User: The target is a globin domain-containing protein from Rhabditida.

Target sequence: MVVNTDLLKKHASQYKMGRDTAAEYHKQLFTLHPDLAEPYGAEDIDPDSLVRSQKFMMYGSSELQYFFRLPTVFGDDRQWRSALGSFKEHYDDVGFPLEKFNKVTDAFLAAMAKNAGGVTPEQKKGWEELLSKAYADMKSWGWY

Starting minibinder: GKKVLEVFEKFSDEELDKFFSLANKARQNPEKFELFLAFFSADNGDLSEEEVEEIYEYARRIFQ

Computed backbone of the complex, before any changes:
Amino acid sequence: MVVNTDLLKKHASQYKMGRDTAAEYHKQLFTLHPDLAEPYGAEDIDPDSLVRSQKFMMYGSSELQYFFRLPTVFGDDRQWRSALGSFKEHYDDVGFPLEKFNKVTDAFLAAMAKNAGGVTPEQKKGWEELLSKAYADMKSWGWY
Amino acid sequence: GKKVLEVFEKFSDEELDKFFSLANKARQNPEKFELFLAFFSADNGDLSEEEVEEIYEYARRIFQ
């Protein structure tokens, strides 16, 4: 599989992490997939209110940075597995079911569209391929 | 991991702004990015809460 990792690294660098942007991924995730709010204890919370939540600023700052790490390690099998392992450990702590990882891409792209200067077709394709590879690899390793 | 989340939830708005400034700077340098991400690793279960805070303070000083 060939992924334009330089394009994706540059796209990730456009996302300025801050109090106004850190929770956006989870806002999008719970808007698009309300059932995924339950592992975070957020099933009764309006997703629009998450941008003021310190809990989701922290979840967002960690989870977005795990996404941003992936293109920097793609192509080195040991580092790729290690990076996904850290992501999995985080999800295990939250209670997020790893088999639902295929549901995160549209929410991630929505956050990038809002806070990383938009998403071009090439950027969208690149992230979709990268995250699809991550999902497939975690399955092949027996992690879900 | 979880200990980092507990520390983070106690931050003031000023401390949050400083944290995010550091996070943005860290992504500009691959070695610093890996160090900064250590705060979010679930394998920090071998570290005490004090050790997690020391790593954060160290990262903050490097990235000033």
């Amino acid at each position: 599989m060939v992924v334009n990792t330089d394009l994706l690294k540059k796209h990730a660098s456009q996302y300025k992490m801050g109090r106004d942007t850190a929770a956006e991924y989870h806002k999008q995730l719970f808007t698009l997939h309300p059932d995924l709010a339950e592992p975070y204890g957020a099933e009764d919370i309006d997703p629009d209110s998450l941008v003021r939540s310190q809990k989701f600023m922290m979840y967002g700052s960690s989870e977005l940075q795990y996404f941003f790490r992936l293109p920097t390690v793609f192509g080195d099998d040991r580092q790729w597995r290690s990076a996904l392992g850290s992501f999995k450990e985080h999800y295990d702590d939250v209670g997020f079911p790893l088999e639902k990882f295929n549901k995160v891409t549209d929410a991630f792209l929505a956050a990038m569209a809002k806070n990383a200067g938009g998403v071009t077709p090439e950027q969208k394709k690149g992230w979709e391929e990268l995250l699809s590879k991550a999902y497939a690899d975690m399955k092949s390793w027996g992690w879900y | 991991g979880k200990k980092v989340l507990e520390v983070f939830e106690k931050f003031s708005d000023e401390e949050l702004d400083k944290f995010f400034s550091l996070a943005n700077k860290a992504r500009q340098n691959p070695e610093k990015f890996e160090l900064f991400l250590a705060f979010f690793s679930a394998d920090n279960g071998d570290l005490s809460e004090e050790e997690v805070e020391e790593i954060y303070e160290y990262a903050r000083r490097i990235f000033q």

Expert: All structures and binding effects described here are computed predictions, not laboratory measurements.

User: Is binding diminished with histidine in place of the binder's Asn24?

Expert: Yes, predicted binding is greatly diminished. Asn24 rests against target Lys16 and Met17 and hydrogen-bonds to the Met17 backbone. The variant cannot be placed reliably, perhaps because the bulkier ring cannot reproduce that bond. The starting design remains the reference.

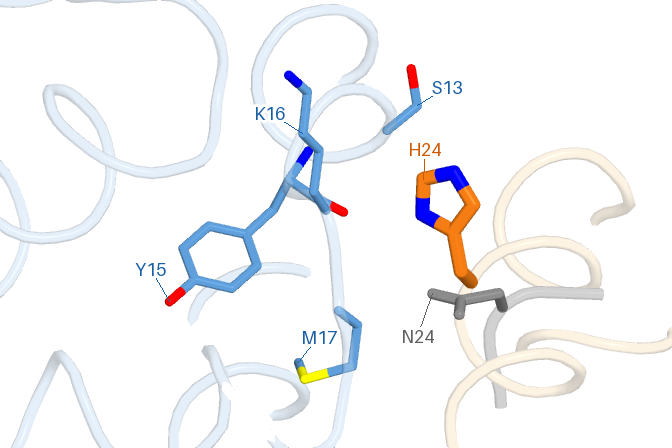
Histidine (orange) in place of Asn24 (gray), with target residues including Lys16 and Met17 in blue. Dashes in these pictures mark polar contacts in a single prediction; the text counts only contacts that most of the models share.

User: My colleague expects poorer binding with alanine in place of Asp17, asparagine in place of Phe19 and leucine in place of Arg27. Is that so?

Expert: Yes, it is predicted to be far poorer, with no dependable bound structure. Alanine cannot keep Asp17's salt bridge to target Arg19, nor leucine Arg27's hydrogen bonds to the target backbone at Ala12 and Tyr15. Either loss could contribute.

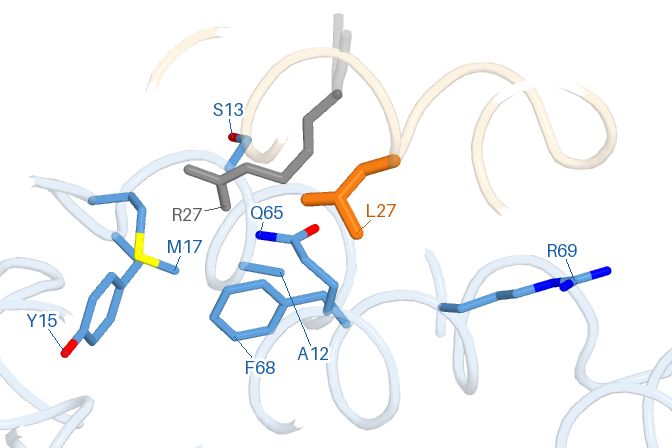
Leucine in place of Arg27, near target Ala12, Tyr15 and Phe68.

User: Will glutamine in place of Glu34 let the binder engage more strongly?

Expert: No, about as strongly in the prediction, so the reference stays. A hydrogen bond and packing replace the salt bridge to target Arg69, suggesting that a neutral polar partner suffices.

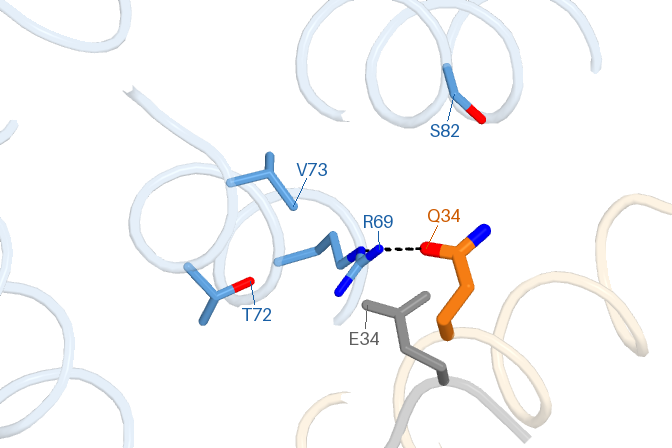
Glutamine in place of Glu34, near target Arg69 and Thr72.

User: Is binding diminished with glutamine in place of Glu9, glutamate in place of Asn44 and glycine in place of Asp46?

Expert: No, predicted binding is enhanced, and all three mutations enter the reference. Glu9 only grazes target Gln54 and Lys55, whereas Gln9 hydrogen-bonds through its backbone to Gln54. Positions 44 and 46 make no lasting contact before or after. No single mutation can be credited.

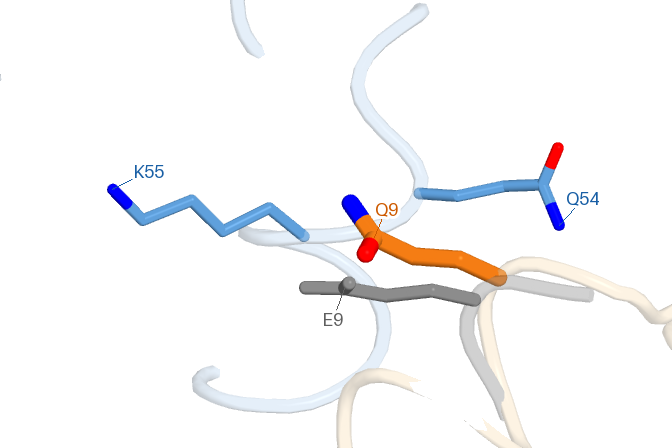
Glutamine in place of Glu9, beside target Gln54 and Lys55.

User: Does binding suffer, as my colleague thinks, with methionine in place of Gly1, arginine in place of Phe33 and leucine in place of Glu44?

Expert: Yes, modelled binding is weaker. Arg33 still touches target Arg69 but trades packing against Gln65 for a hydrogen bond to Thr72. Met1 and Leu44 find no stable partner, and binder residues 8 and 9 lose their backbone bonds to target Gln54.

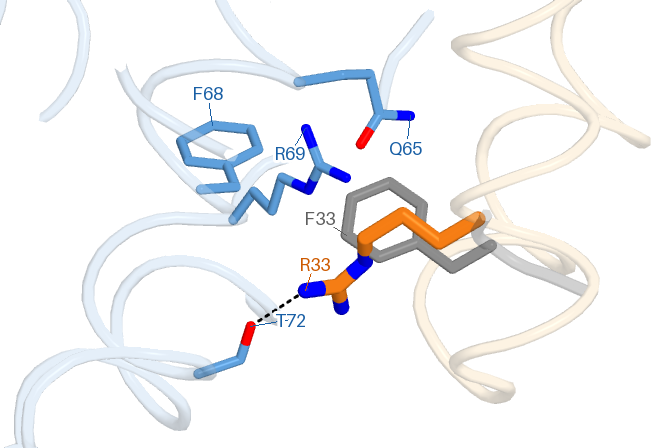
Arginine in place of Phe33, near target Gln65, Arg69 and Thr72.

User: Will lysine in place of Val4 strengthen binding?

Expert: No, it is predicted to weaken it. Lysine lies against target Met58, which valine only brushes, but the backbone bonds to target Gln54 again disappear. The longer, charged side chain may unsettle the binder's first helix.

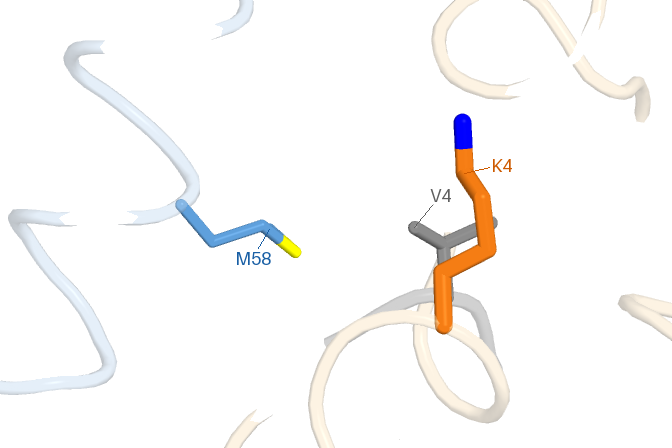
Lysine in place of Val4, beside target Met58.

User: Is binding diminished with asparagine in place of Asp13?

Expert: No, predicted binding is about level, and the reference stays. Asparagine keeps the packing against target Arg19 without the salt bridge, which may be dispensable because binder Asp17 supplies another.

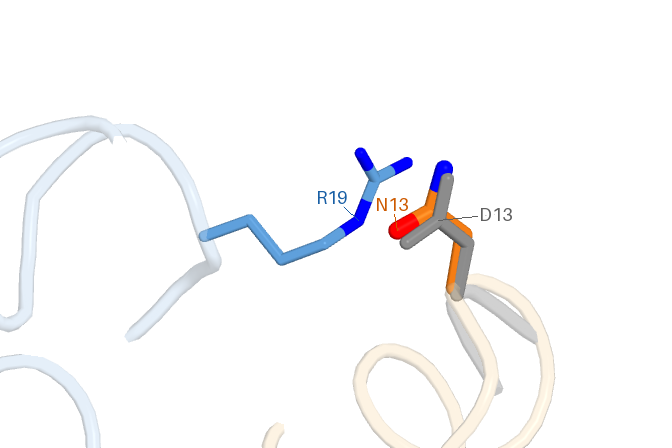
Asparagine in place of Asp13, beside target Arg19.

User: My colleague expects weaker binding with alanine in place of Leu5, asparagine in place of Asp17 and leucine in place of Phe40. Do you agree?

Expert: Yes, computed binding is weaker. Position 5 leaves target Lys55 and Met58 for Tyr59, and position 17 loses its salt bridge to target Arg19. Phe40 covers target Met58, Ser61 and Ser62, while leucine reaches only Ser62. This round cannot separate those losses.

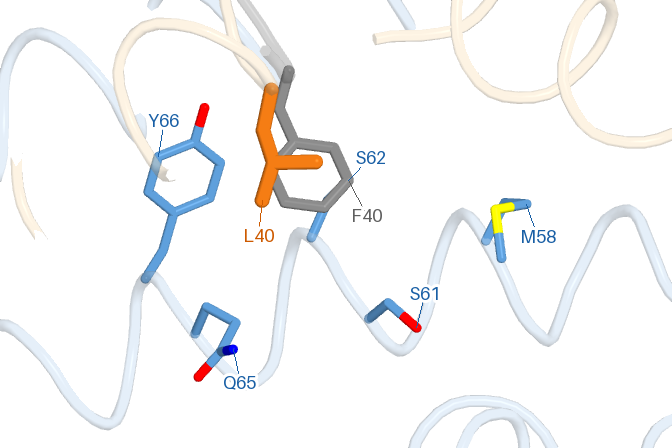
Leucine in place of Phe40, near target Met58, Ser61 and Ser62.

User: Will methionine in place of Gly1, alone, give a stronger hold?

Expert: No, the predicted hold is similar, so the reference keeps glycine. Gly1 scarcely meets target Met58 and Asp93. Methionine contacts target Met58 and His90 and bonds through its backbone to Asp93, yet these contacts bring no evident gain.

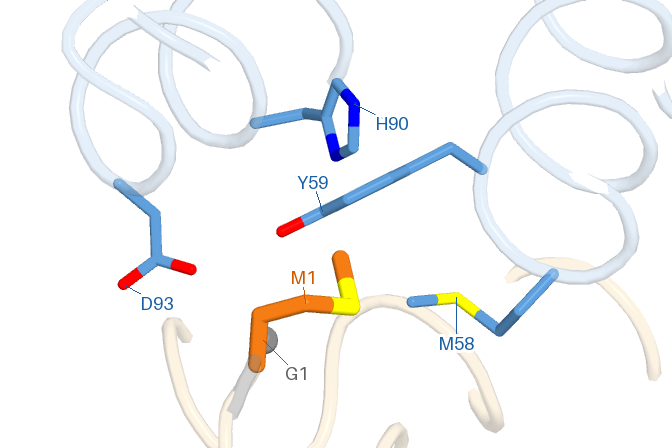
Methionine in place of Gly1, near target Met58, His90 and Asp93.

User: Is binding diminished with leucine in place of Phe8, tyrosine in place of Phe20 and tryptophan in place of Phe40?

Expert: Yes, predicted binding falls sharply, and no reliable complex emerges. Phe8 and Phe40 both touch target Met58, while Phe20 lies across target Met17, Gly18, Arg19 and Ala22. The replacements remain largely hydrophobic, so shape probably matters too.

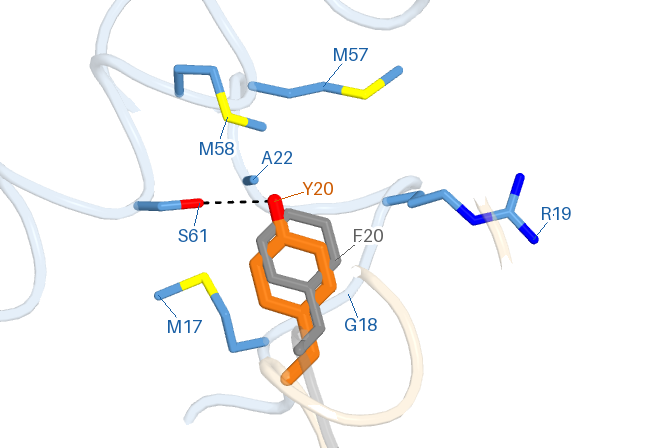
Tyrosine in place of Phe20, near target Met17, Gly18, Arg19 and Ala22.

User: Is binding poorer, as my colleague suspects, with tyrosine in place of Phe11, threonine in place of Phe36 and glutamine in place of Phe40?

Expert: Yes, far poorer in the prediction, with the binder's placement uncertain. Phe11 bonds to target Gln54 through its backbone, and Phe36 only skims target Gln65. Losing Phe40's broader packing may hurt, as might disturbing the binder's own core.

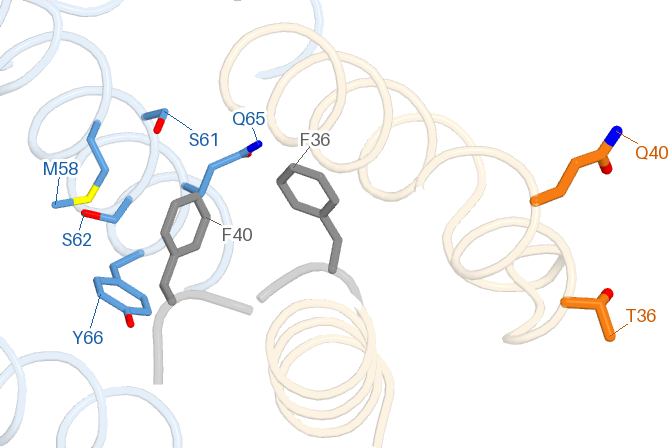
Glutamine in place of Phe40 and threonine in place of Phe36, overlaid on the reference pose near target Met58, Ser62 and Gln65.

User: Will arginine in place of Asp13, glutamate in place of Arg27 and histidine in place of Phe40 tighten binding?

Expert: No, expected binding is much weaker, without a trustworthy arrangement. Plausibly, Arg13 repels target Arg19, glutamate cannot donate Arg27's hydrogen bond to the target Tyr15 backbone, and histidine suits target Met58 less well than phenylalanine.

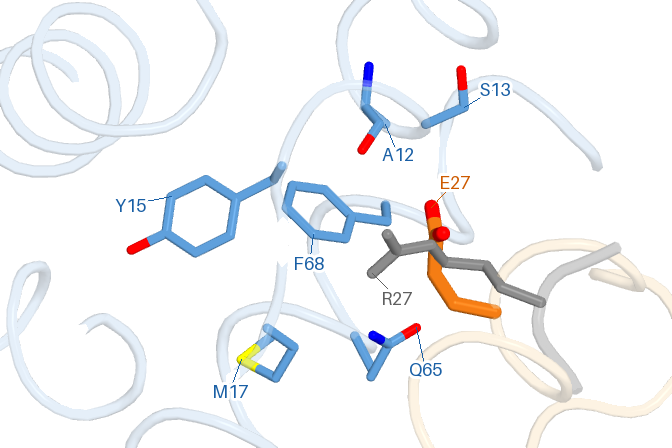
Glutamate in place of Arg27, near target Tyr15, Gln65 and Phe68.

User: Is binding diminished with methionine in place of Phe8, asparagine in place of Arg27 and threonine in place of Phe40?

Expert: Yes, modelled binding is diminished. Met8 keeps target Met58 but loses Met57. Asn27 still touches target Phe68 without arginine's bonds to Tyr15 and Gln65, and Thr40 hardly reaches target Ser62. The smaller side chains seem to leave the site underfilled.

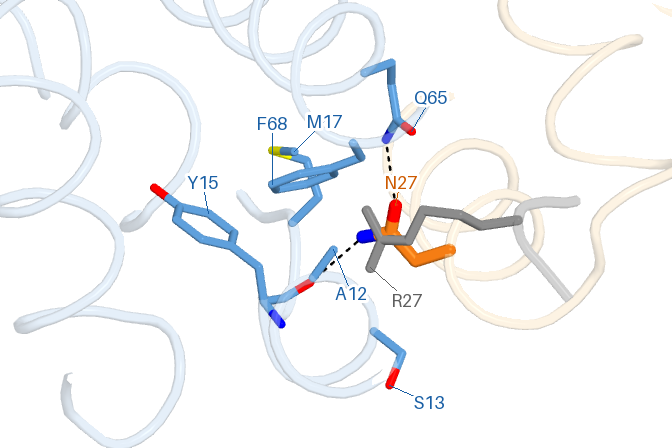
Asparagine in place of Arg27, near target Tyr15, Gln65 and Phe68.

User: My colleague foresees poorer binding with tyrosine in place of Phe8, threonine in place of Glu34 and alanine in place of Leu37. What is your opinion?

Expert: Predicted binding is indeed poorer, and the binder shifts. Tyr8 loses target Met57 and Met58, while Thr34 exchanges the salt bridge to target Arg69 for hydrogen bonds to Ser62 and Tyr66. Ala37 gives up leucine's packing against target Gln65, Tyr66 and Arg69. Reduced nonpolar anchoring may explain the shift.

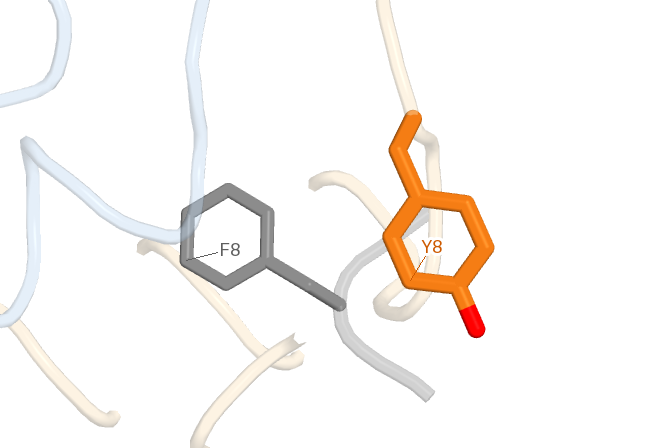
Tyrosine in place of Phe8, with the old binder overlaid on the new pose and no target residue near enough to draw.

User: Will methionine in place of Gly1, glutamine in place of Leu16 and lysine in place of Gly45 let the binder engage more strongly?

Expert: Yes, far more strongly in the prediction, and all three join the reference. Gln16 hydrogen-bonds to target Arg19 and Gln54, where leucine only packs. Lys45 forms a salt bridge with target Glu89, where glycine has no partner, and Met1 covers target Met58, Tyr59 and His90. Since Met1 alone changes little, the gain probably needs at least one of the other mutations.

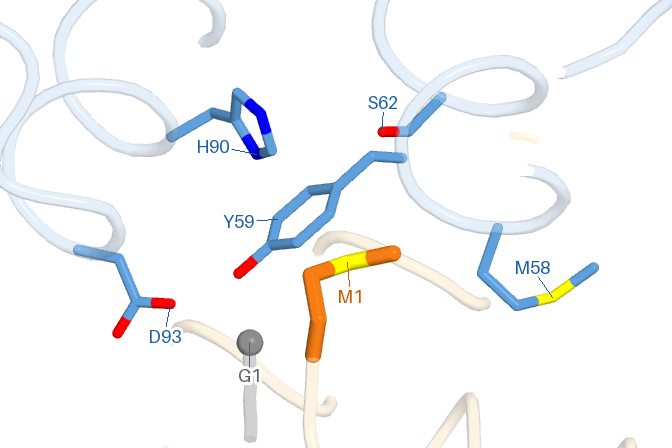
Methionine in place of Gly1, near target Met58, Tyr59 and His90.

User: Is binding diminished with arginine in place of Gln16, phenylalanine in place of Arg27 and aspartate in place of Glu34?

Expert: Yes, computed binding drops steeply. Arg16 loses glutamine's hydrogen bonds and brings a positive charge beside target Arg19. Phe27 touches target Ala12, Ser13 and Phe68 but lacks arginine's hydrogen bonds. Asp34 retains the salt bridge to target Arg69, making it a less likely cause.

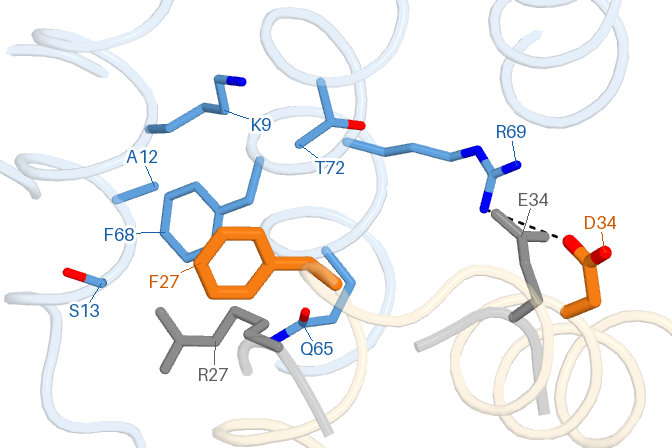
Phenylalanine in place of Arg27 and aspartate in place of Glu34, near target Ala12, Phe68 and Arg69.

User: Does binding weaken, as my colleague believes, with tyrosine in place of both Phe33 and Leu37, and aspartate in place of Glu44?

Expert: Yes, greatly, according to the prediction. Position 33 loses target Gln65, Phe68 and Arg69, and position 37 moves from target Tyr66 to Gln65. Asp44 loses glutamate's hydrogen bond to target His90 and now sits near Glu89 as well as Asp93, possibly adding repulsion.

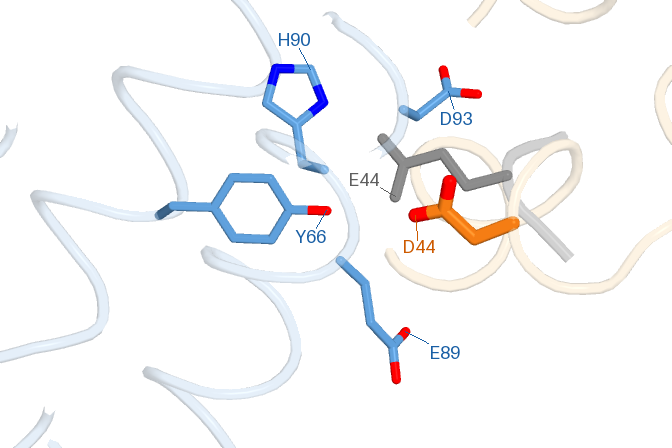
Aspartate in place of Glu44, near target Glu89, His90 and Asp93.

User: Will aspartate in place of Phe8, tyrosine in place of Phe20 and methionine in place of Glu34 improve binding?

Expert: No, modelled binding is far weaker, and the binder moves. Asp8 abandons target Met57 and Met58 for bonds to the target backbone at Arg52 and Gln54. Met34 loses the salt bridge to target Arg69. Tyr20 preserves phenylalanine's contacts, so the other mutations look likelier causes.

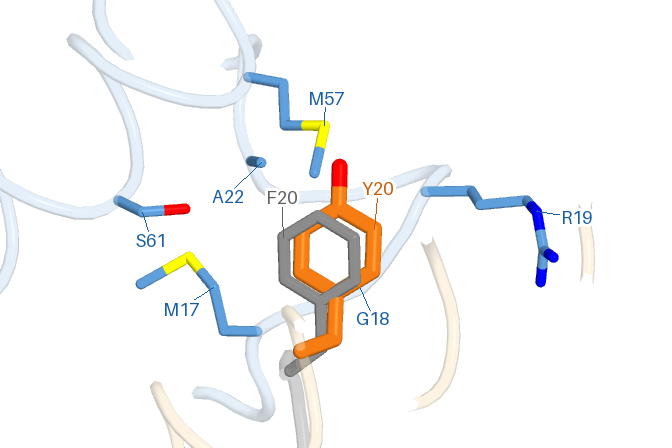
Tyrosine in place of Phe20, near target Met17, Arg19 and Met57.

User: Is binding diminished with arginine in place of Phe33 alone?

Expert: No, predicted binding is enhanced, and this becomes the reference. Phenylalanine touches target Gln65, Phe68 and Arg69, whereas arginine keeps only the like-charged Arg69. Binder Leu37 gains contact with target Gln65 as binder Arg27 loses its bond there. These contacts do not readily explain the improvement.

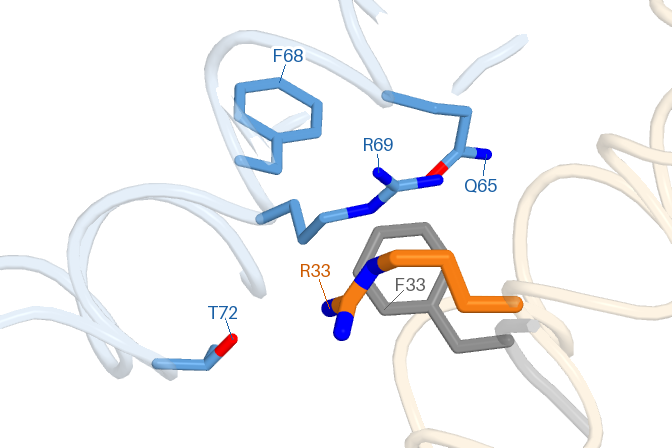
Arginine in place of Phe33, near target Gln65, Phe68 and Arg69.

User: Which design is best overall?

Expert: The latest reference, which is predicted to bind far better than the start. It carries Met1, Gln9, Gln16, Arg33, Glu44, Lys45 and Gly46.

Final sequence: MKKVLEVFQKFSDEEQDKFFSLANKARQNPEKRELFLAFFSADEKGLSEEEVEEIYEYARRIFQ

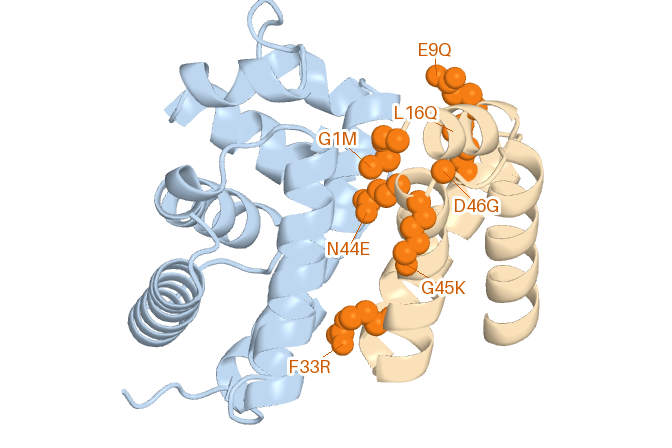
The final complex, with the target pale blue, the binder pale orange and side chains that differ from the start as orange spheres.

User: What does this target want from a binder?

Expert: The predictions favor nonpolar cover around target Met58, supplied by binder residues including Val4, Phe8 and Phe40, with binder Phe20 over target Met17 and its neighbors. They also favor hydrogen-bond donors facing the target backbone, as binder Asn24 and Arg27 provide. Beside target Arg19, they favor acidic or neutral polar partners such as binder Asp17 and Gln16. Lysine at binder position 45 accompanies the large gain, though its salt bridge does not persist in the final model.

Single mutations show that binder positions 13 and 34 tolerate neutral amides, and that position 33 prefers arginine to phenylalanine in the final setting. They argue against histidine at 24 and lysine at 4. Less certainly, because those mutations come in groups, the predictions favor keeping Phe8, Arg27, Leu37 and Phe40, and avoiding positive charge beside target Arg19 or negative charge closer to target Glu89.